Engineer: The target is enoyl-CoA hydratase from Chloroflexota, possibly just one domain: MADQVQGIEVGHTASFSRTVTADEIQQFAQATGDTNPVHLDESYAAKTRFGHVIAHGMLSAGFVSAALGTQLAPHAVVMYLSQNLRFRAPVSPGDTLTATVTATALNVERSQVTLDTVVTNQDGTQVLTGDALVMVEAPKD

The starting design is an 81-residue minibinder: SNNEEIEKKIKEIKKIIEVLKSPLRPLLKLDQTYQELAKKASGEDKEEIERILRELGRAILIIQKMIEFFQDAVEALEWLQ

Folding the sequences together gives this model.
């Protein structure tokens, strides 16, 4: 019998995918307060190294949160304990991002899962890499 | 020149990255399919599907870590210029 936490074994993978829109970037700016014009103003962004508006790096990390929170263990609560992120490529409006999380280690006694986390775009480019440590607990009856 | 040789190496590594990206999309689609099957399955069938999912997850992880390695190599070479 392989060790497991809430049905999660080493090698277990979950994913979340969605197309990033300009509306979603605007909503993220409103929600977080990150109103840097590189994300919102095409004229401003045209003068930067990016040449056009780009999504917030942390919006991409939100896709990892969605994969963990909604896909990894749908009948349980997944709580972040720690996370490492490396931002590797910019994200444009219209990009389809896929977050993939893969269990690499378990701590059964603590109900913890360590996962490799990556976000790729429609071209297969890794826009975000890293790892997460989470606790996974089913709600009480 | 050194810069020309570095650019040649960068192009070679980027070709490797593109080759590695090719299987990721079908593997991720297959993983999604097996995850849906696992929701509908029970007993021994579900256990077998979940075993396949673990194997798929390991394959996907290996490819992603290889891509990450080669991206790091490209970034290091770009730094030399």
């Amino acid at each position: 019998m392989a060790d497991q936490v809430q049905g999660i074994e080493v090698g277990h993978t979950a994913s979340f995918s969605r197309t990033v829109t300009a509306d979603e970037i605007q909503q993220f700016a409103q929600a977080t307060g990150d109103t840097n014009p590189v994300h919102l103003d095409e004229s401003y962004a045209a003068k930067t190294r990016f040449g056009h508006v780009i999504a917030h790096g942390m919006l991409s990390a939100g896709f990892v949160s969605a994969a963990l929170g909604t896909q990894l263990a749908p009948h349980a609560v997944v709580m972040y304990l720690s996370q490492n992120l490396r931002f590797r490529a910019p994200v444009s409006p219209g990009d389809t991002l896929t977050a993939t999380v893969t269990a690499t280690a378990l701590n059964v006694e603590r109900s913890q899962v360590t996962l490799d986390t990556v976000v790729t775009n429609q071209d297969g480019t890794q826009v975000l890499t890293g790892d997460a440590l989470v606790m996974v607990e089913a709600p009480k009856d | 020149s050194n810069n020309e040789e570095i650019e040649k190496k960068i192009k070679e590594i980027k070709k490797i990255i593109e080759v590695l990206k090719s299987p990721l999309r079908p593997l991720l689609k297959l993983d999604q399919t097996y995850q849906e099957l696992a929701k509908k399955a029970s007993g021994e069938d579900k256990e077998e599907i979940e075993r396949i999912l673990r194997e798929l997850g390991r394959a996907i992880l290996i490819i992603q870590k290889m891509i990450e390695f080669f991206q790091d190599a490209v970034e290091a070479l770009e730094w030399l210029q």

How does it sit?

Analyst: Every structure and binding outcome here is computed, and none is measured. Two binder helices lie across target strands and loops. On helix 1, Lys21, Leu28 and Gln35 meet the target's Gly124/Thr125 loop, Thr100 and Thr13, respectively. On helix 2, Leu61, Gln64 and Ile67 cover the target's Thr102, Asp116, Val118 and Gln126. Salt bridges join binder Arg54 to target Glu9, binder Lys65 to target Asp116, and binder Glu68, Asp72 and Glu75 to the target's Arg86/Arg88 pair.

Engineer: Does p.Glu55Ser/p.Arg58Met bind more tightly or more loosely than the start?

Analyst: More tightly, by prediction, so it becomes the current lead. Arg58 only grazes the target's Val10 and Gly11, whereas Met58 rests against Gly11, whose exposed backbone may suit a flexible nonpolar chain. Position 55 has no steady contact either way, but the swaps come together and share the credit.

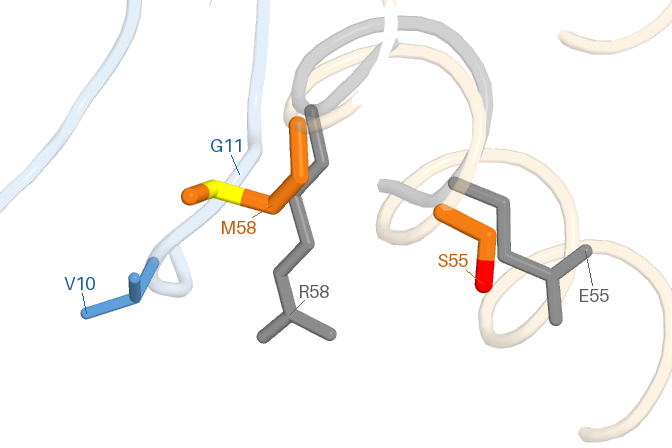
The swaps p.Glu55Ser/p.Arg58Met, with old side chains gray, new ones orange, and target Val10 and Gly11 blue. The close-ups each come from a single predicted structure, whose polar contacts are dashed; the discussion ignores those that don't recur across predictions.

Engineer: Does p.Ile67Thr make the binder less effective?

Analyst: No, it is predicted to be about equally effective, and the lead stays. Both side chains are beta-branched, and both lie against target Gln126.

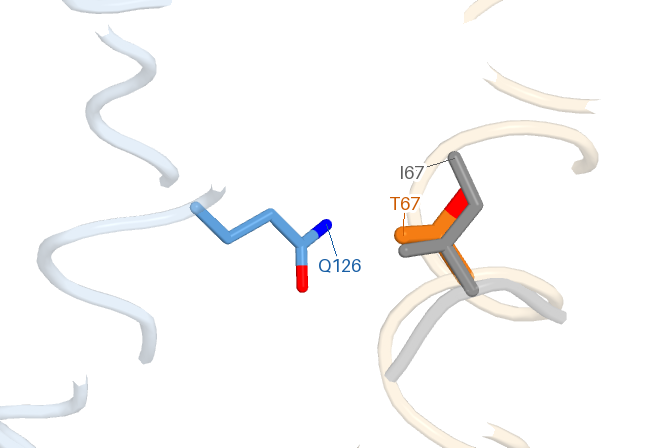
The swap p.Ile67Thr with target Gln126.

Engineer: Does p.Gln64Leu/p.Ile67Val give the target a stronger partner?

Analyst: No, a far weaker one is expected, so it is dropped. Gln64 touches target Val118 and has a backbone hydrogen bond with target Gln126, which Ile67 also contacts. The variant cannot be placed reliably. Losing the polar amide at 64 may matter, but neither swap is isolated.

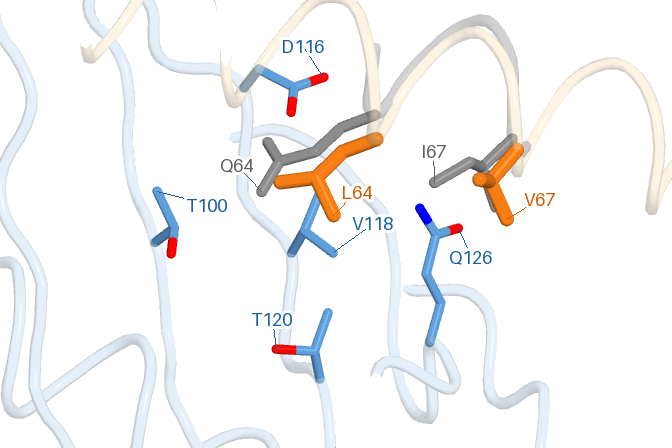
The swaps p.Gln64Leu/p.Ile67Val with target Val118, Gln126 and neighbors.

Engineer: Does p.Asp31Leu improve complementarity?

Analyst: Yes, predicted binding improves greatly, making this the current lead. Asp31 hardly reaches target Thr13, while Leu31 settles against it. Leucine probably covers the threonine's methyl group without the cost of burying a charge. Binder Gln35 also moves its hydrogen bond from the target backbone at Thr13 to Ser15, and both it and binder Lys39 now bond to target Gln71.

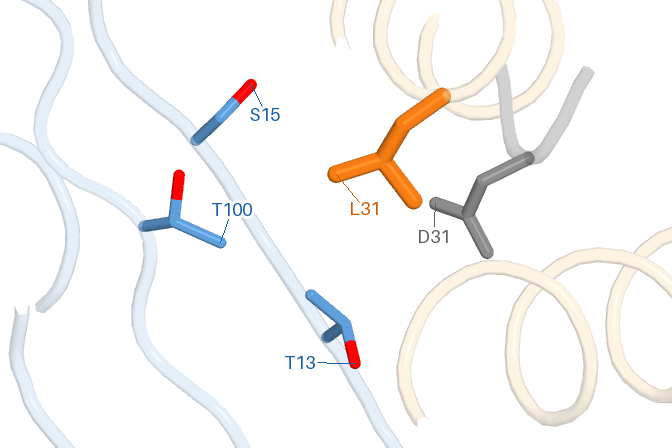
The swap p.Asp31Leu with target Thr13, Ser15 and Thr100.

Engineer: Is binding tighter or looser with p.Glu68Met?

Analyst: Looser in the model, so Glu68 stays. Methionine contacts the target's Gln126 and Thr129 and removes a like charge near its Asp116, but gives up the salt bridge to its Arg88. That bridge seems to be worth more.

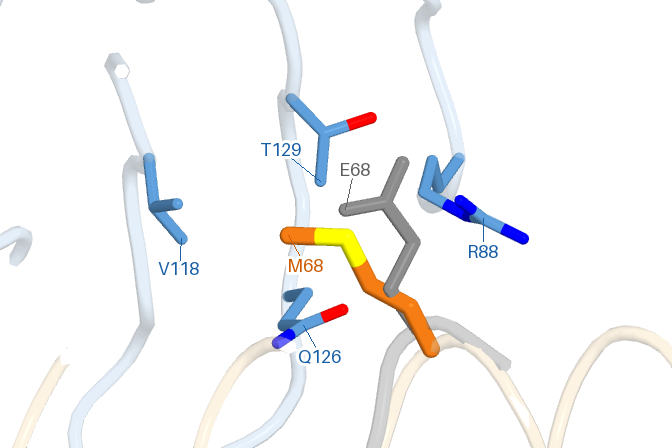
The swap p.Glu68Met with target Arg88, Gln126 and Thr129.

Engineer: Does p.Arg25His/p.Gln35Met make it less effective?

Analyst: No, predicted binding is about equal, and the lead is unchanged. His25 loses arginine's faint contact with target Gln122. Met35 replaces hydrogen bonds with packing against target Ala14, Ser15 and Gln71, possibly an even trade.

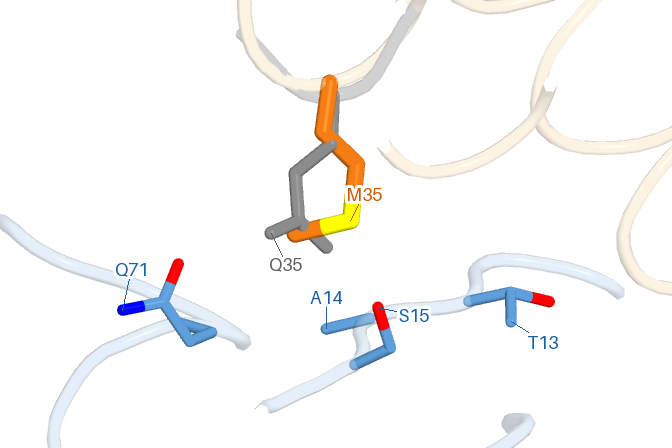
The swap p.Gln35Met with target Ala14, Ser15 and Gln71.

Engineer: Does p.Arg25Met/p.Gln64Asn make a stronger partner?

Analyst: Yes, a stronger one by prediction, and it becomes the current lead. Where Arg25 only brushes target Gln122, Met25 lies against both that residue and Gly124. The shorter Asn64 keeps glutamine's contact with target Val118 and its hydrogen bonds with Gln126. Binder Leu28 gains contact with target Thr120, and binder Glu68 bonds to target Thr129. Closer seating on the loop could explain the gain, though neither swap can claim it alone.

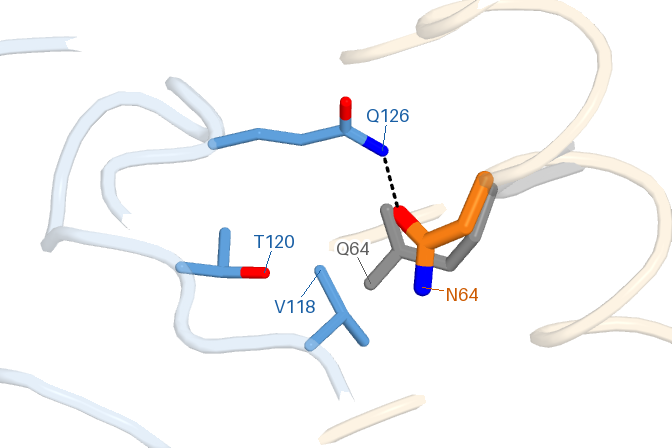
The swap p.Gln64Asn with target Val118, Thr120 and Gln126.

Engineer: Does p.Leu61Val/p.Ile67Thr improve the fit?

Analyst: No, modelled binding worsens sharply, and the pair is dropped. Val61 adds target Thr102 and Thr104 to leucine's Asp116 contact, and Thr67 still meets target Gln126. However, binder Lys21 loses target Gly124 and Thr125, and Met25 loses target Gln122. The smaller side chains may shift the binder away from that loop.

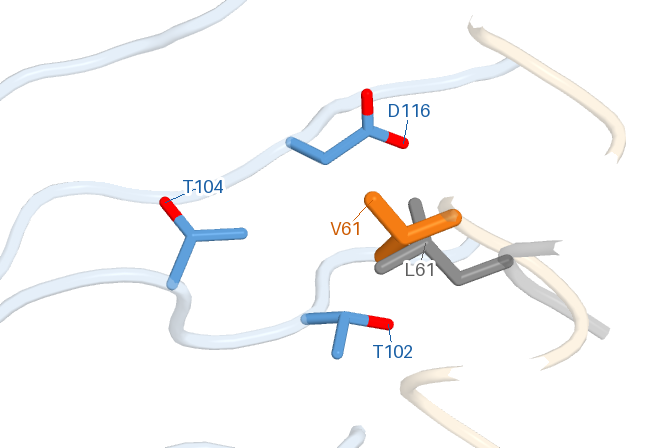
The swap p.Leu61Val with target Thr102, Thr104 and Asp116.

Engineer: Does p.Ile67Thr/p.Gln71Leu bind more tightly or more loosely?

Analyst: More loosely, as computed, so the lead holds. The binder's own Gln71 skims target Arg88, while Leu71 presses against both Arg88 and Gln126. Thr67 keeps its Gln126 contact, but binder Leu28 leaves target Thr120, which may outweigh the added packing.

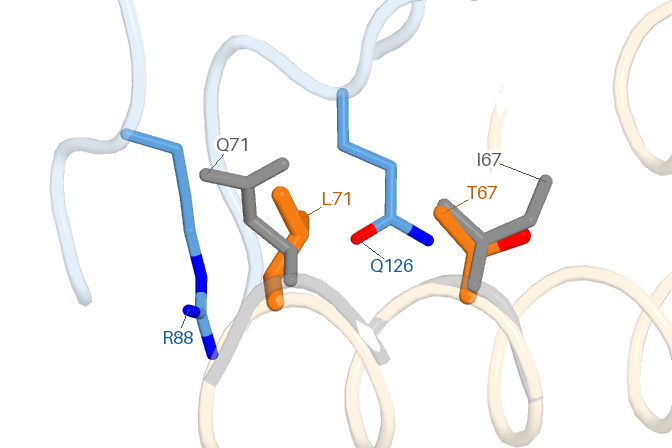
The swaps p.Ile67Thr/p.Gln71Leu with target Arg88 and Gln126.

Engineer: Is the binder less effective with p.Leu31Tyr/p.Glu68Ser?

Analyst: Yes, it is predicted to be less effective, and neither swap is kept. Tyr31 still covers target Thr13 and adds a hydrogen bond to its backbone. Ser68 bonds to target Gln126 but loses Arg88 and Thr129, and binder Met25 comes off the loop. The missing salt bridge is a plausible cause, as with Met68, though tyrosine may contribute.

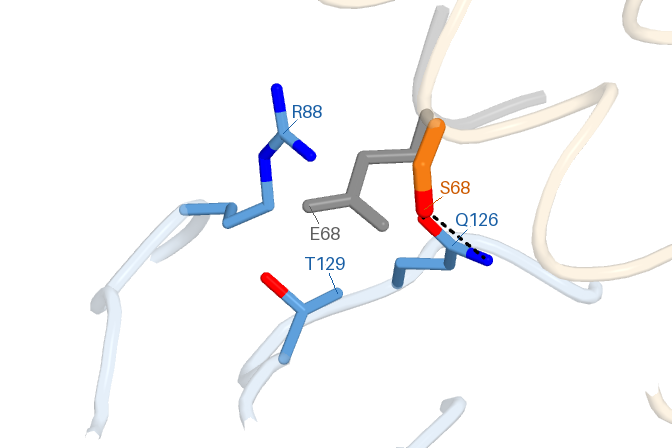
The swap p.Glu68Ser with target Arg88, Gln126 and Thr129.

Engineer: Does the target get a stronger partner from p.Leu24Thr/p.Ile62Lys?

Analyst: No, a weaker one in the model, so the lead stays. Thr24 loses leucine's light contact with target Thr120 and Gly124, and position 62 has no steady contact either way. Binder Met25 and Leu28 also lose contacts, suggesting that one or both replaced residues support them.

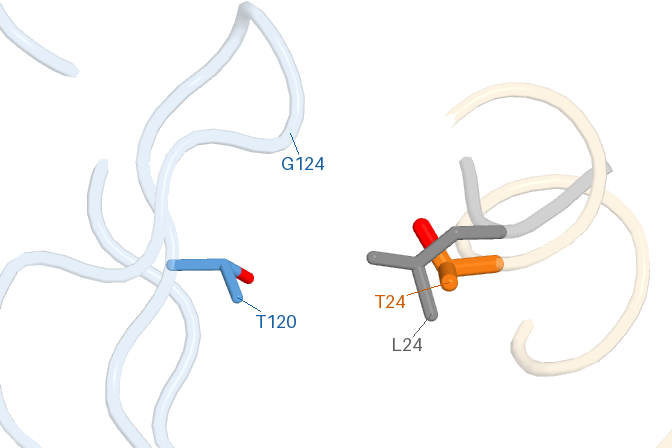
The swap p.Leu24Thr with target Thr120 and Gly124.

Engineer: Does p.Leu61Val alone improve complementarity?

Analyst: No, predicted binding worsens, so Leu61 stays. Valine keeps target Asp116 and adds Thr102, yet binder Met25 loses target Gln122 and Gly124, and Leu28 loses target Thr120. Valine is shorter and less suited to helices, so it may alter how the binder sits.

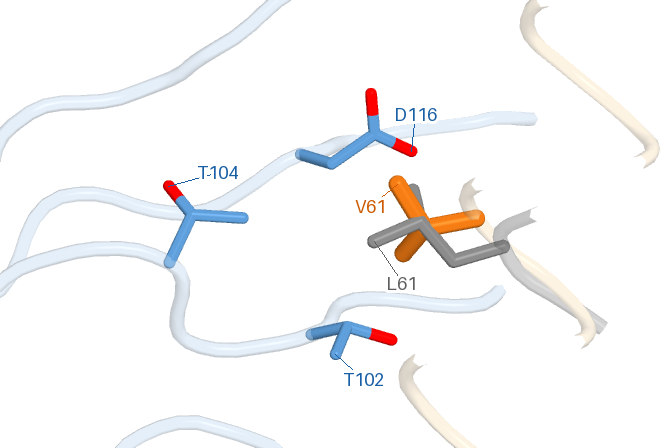
The swap p.Leu61Val with target Thr102, Thr104 and Asp116.

Engineer: Is p.Met66Lys/p.Gln71Leu tighter or looser than the current lead?

Analyst: Neither; it is expected to bind about as well and is not adopted. Neither residue at 66 steadily engages the target. Leu71 again adds packing against target Arg88 and Gln126, perhaps offset as binder Glu68 loses its hydrogen bond to target Thr129 and sits near the like-charged Asp116.

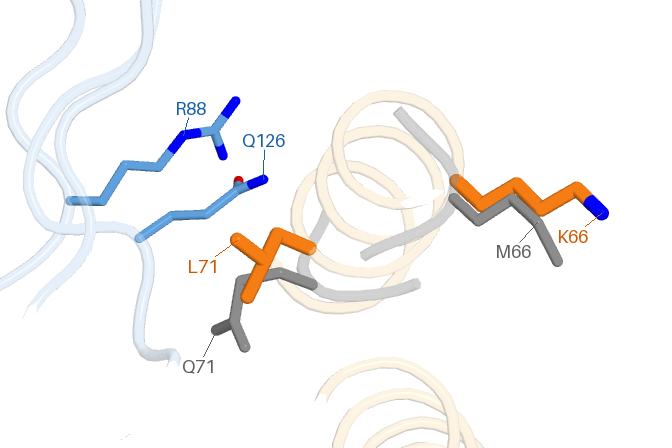
The swaps p.Met66Lys/p.Gln71Leu with target Arg88 and Gln126.

Engineer: Does p.Ile67Thr alone make this lead less effective?

Analyst: Yes, less effective by prediction, so Ile67 stays. Threonine still touches target Gln126, but binder Asn64 loses a hydrogen bond to that residue, and Leu28 loses target Thr120. The same swap is neutral in the earlier step, so its cost appears to depend on the surrounding design, perhaps on having Asn64.

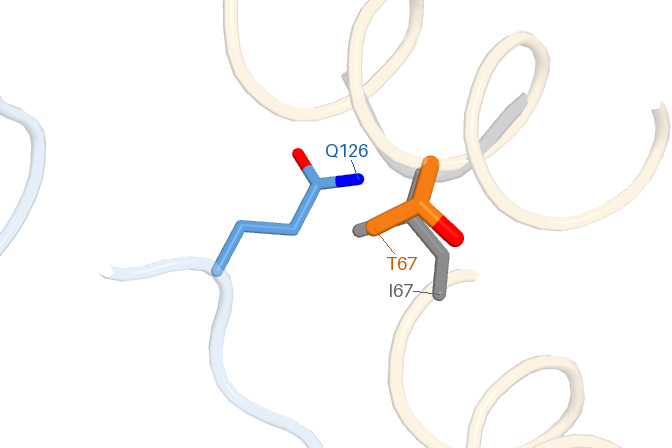
The swap p.Ile67Thr with target Gln126.

Engineer: Does p.Gln35Glu/p.Gln71Ile make a stronger partner?

Analyst: No, an equivalent one is predicted, and the lead holds. Glu35 keeps the backbone bond to target Ser15, adds one to its side chain, and lies against Ala14 and Ser15. Binder position 71 still makes only glancing contact. Hydrogen bonds to target Gln71 disappear, as does binder Asp72's bridge to target Arg86, so gains and losses may cancel.

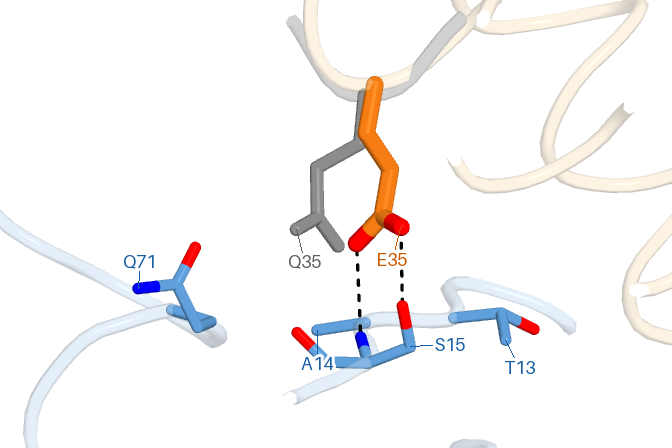
The swap p.Gln35Glu with target Ala14, Ser15 and Gln71.

Engineer: Does p.Ala73Gln improve the fit?

Analyst: No, computed binding is essentially unchanged, and Ala73 stays. Neither side chain has lasting contact with the target.

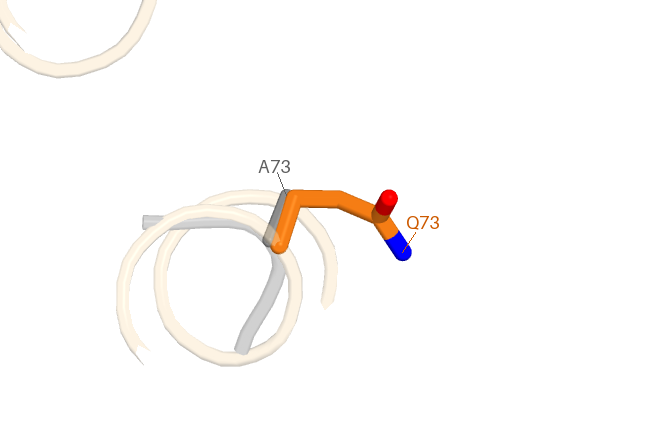
The swap p.Ala73Gln, with no target residue near enough to draw.

Engineer: Does p.Leu24Thr alone bind more tightly or more loosely?

Analyst: More loosely in the prediction, so it is dropped. The light contact with target Thr120 and Gly124 goes again, Met25 leaves the loop, and Leu28 moves from target Thr120 to Thr100. This swap is enough to do harm without Lys62, perhaps because Leu24 braces its neighbors.

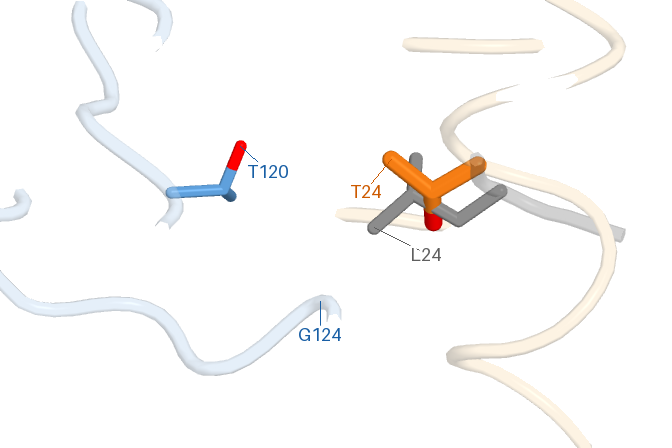
The swap p.Leu24Thr with target Thr120 and Gly124.

Engineer: Which design is best overall?

Analyst: The one carrying p.Arg25Met/p.Asp31Leu/p.Glu55Ser/p.Arg58Met/p.Gln64Asn. It is predicted to bind far better than the start, with a confidently modelled interface: SNNEEIEKKIKEIKKIIEVLKSPLMPLLKLLQTYQELAKKASGEDKEEIERILRSLGMAILIINKMIEFFQDAVEALEWLQ

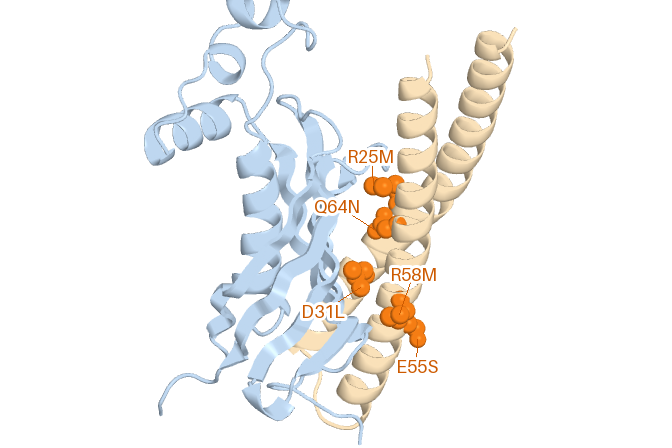
The whole final complex, with the target pale blue, the binder pale orange, and side chains that differ from the start as orange spheres.

Engineer: What does this target want from a binder?

Analyst: The predictions favor nonpolar side chains in place of charged ones that scarcely reach the target. Leu31 on target Thr13 is the clearest case. Met25 on target Gln122 and Gly124, and Met58 on target Gly11, fit the pattern, though each arrives with another swap.

They also favor keeping matched charges: binder Arg54 and Lys65 opposite target Glu9 and Asp116, and acids at 68, 72 and 75 facing target Arg86 and Arg88. An amide at 64 suits target Gln126, and binder Lys21 holds target Gly124 and Thr125. Binder positions 35, 66, 71 and 73 appear more tolerant.

The changes to avoid are removing the acid at 68 and shrinking Leu24, Leu61 or, in this design, Ile67. Weaker predicted binders often lose helix 1 contacts with the target between Thr120 and Thr125, so the predictions favor preserving that hold over adding a local contact elsewhere.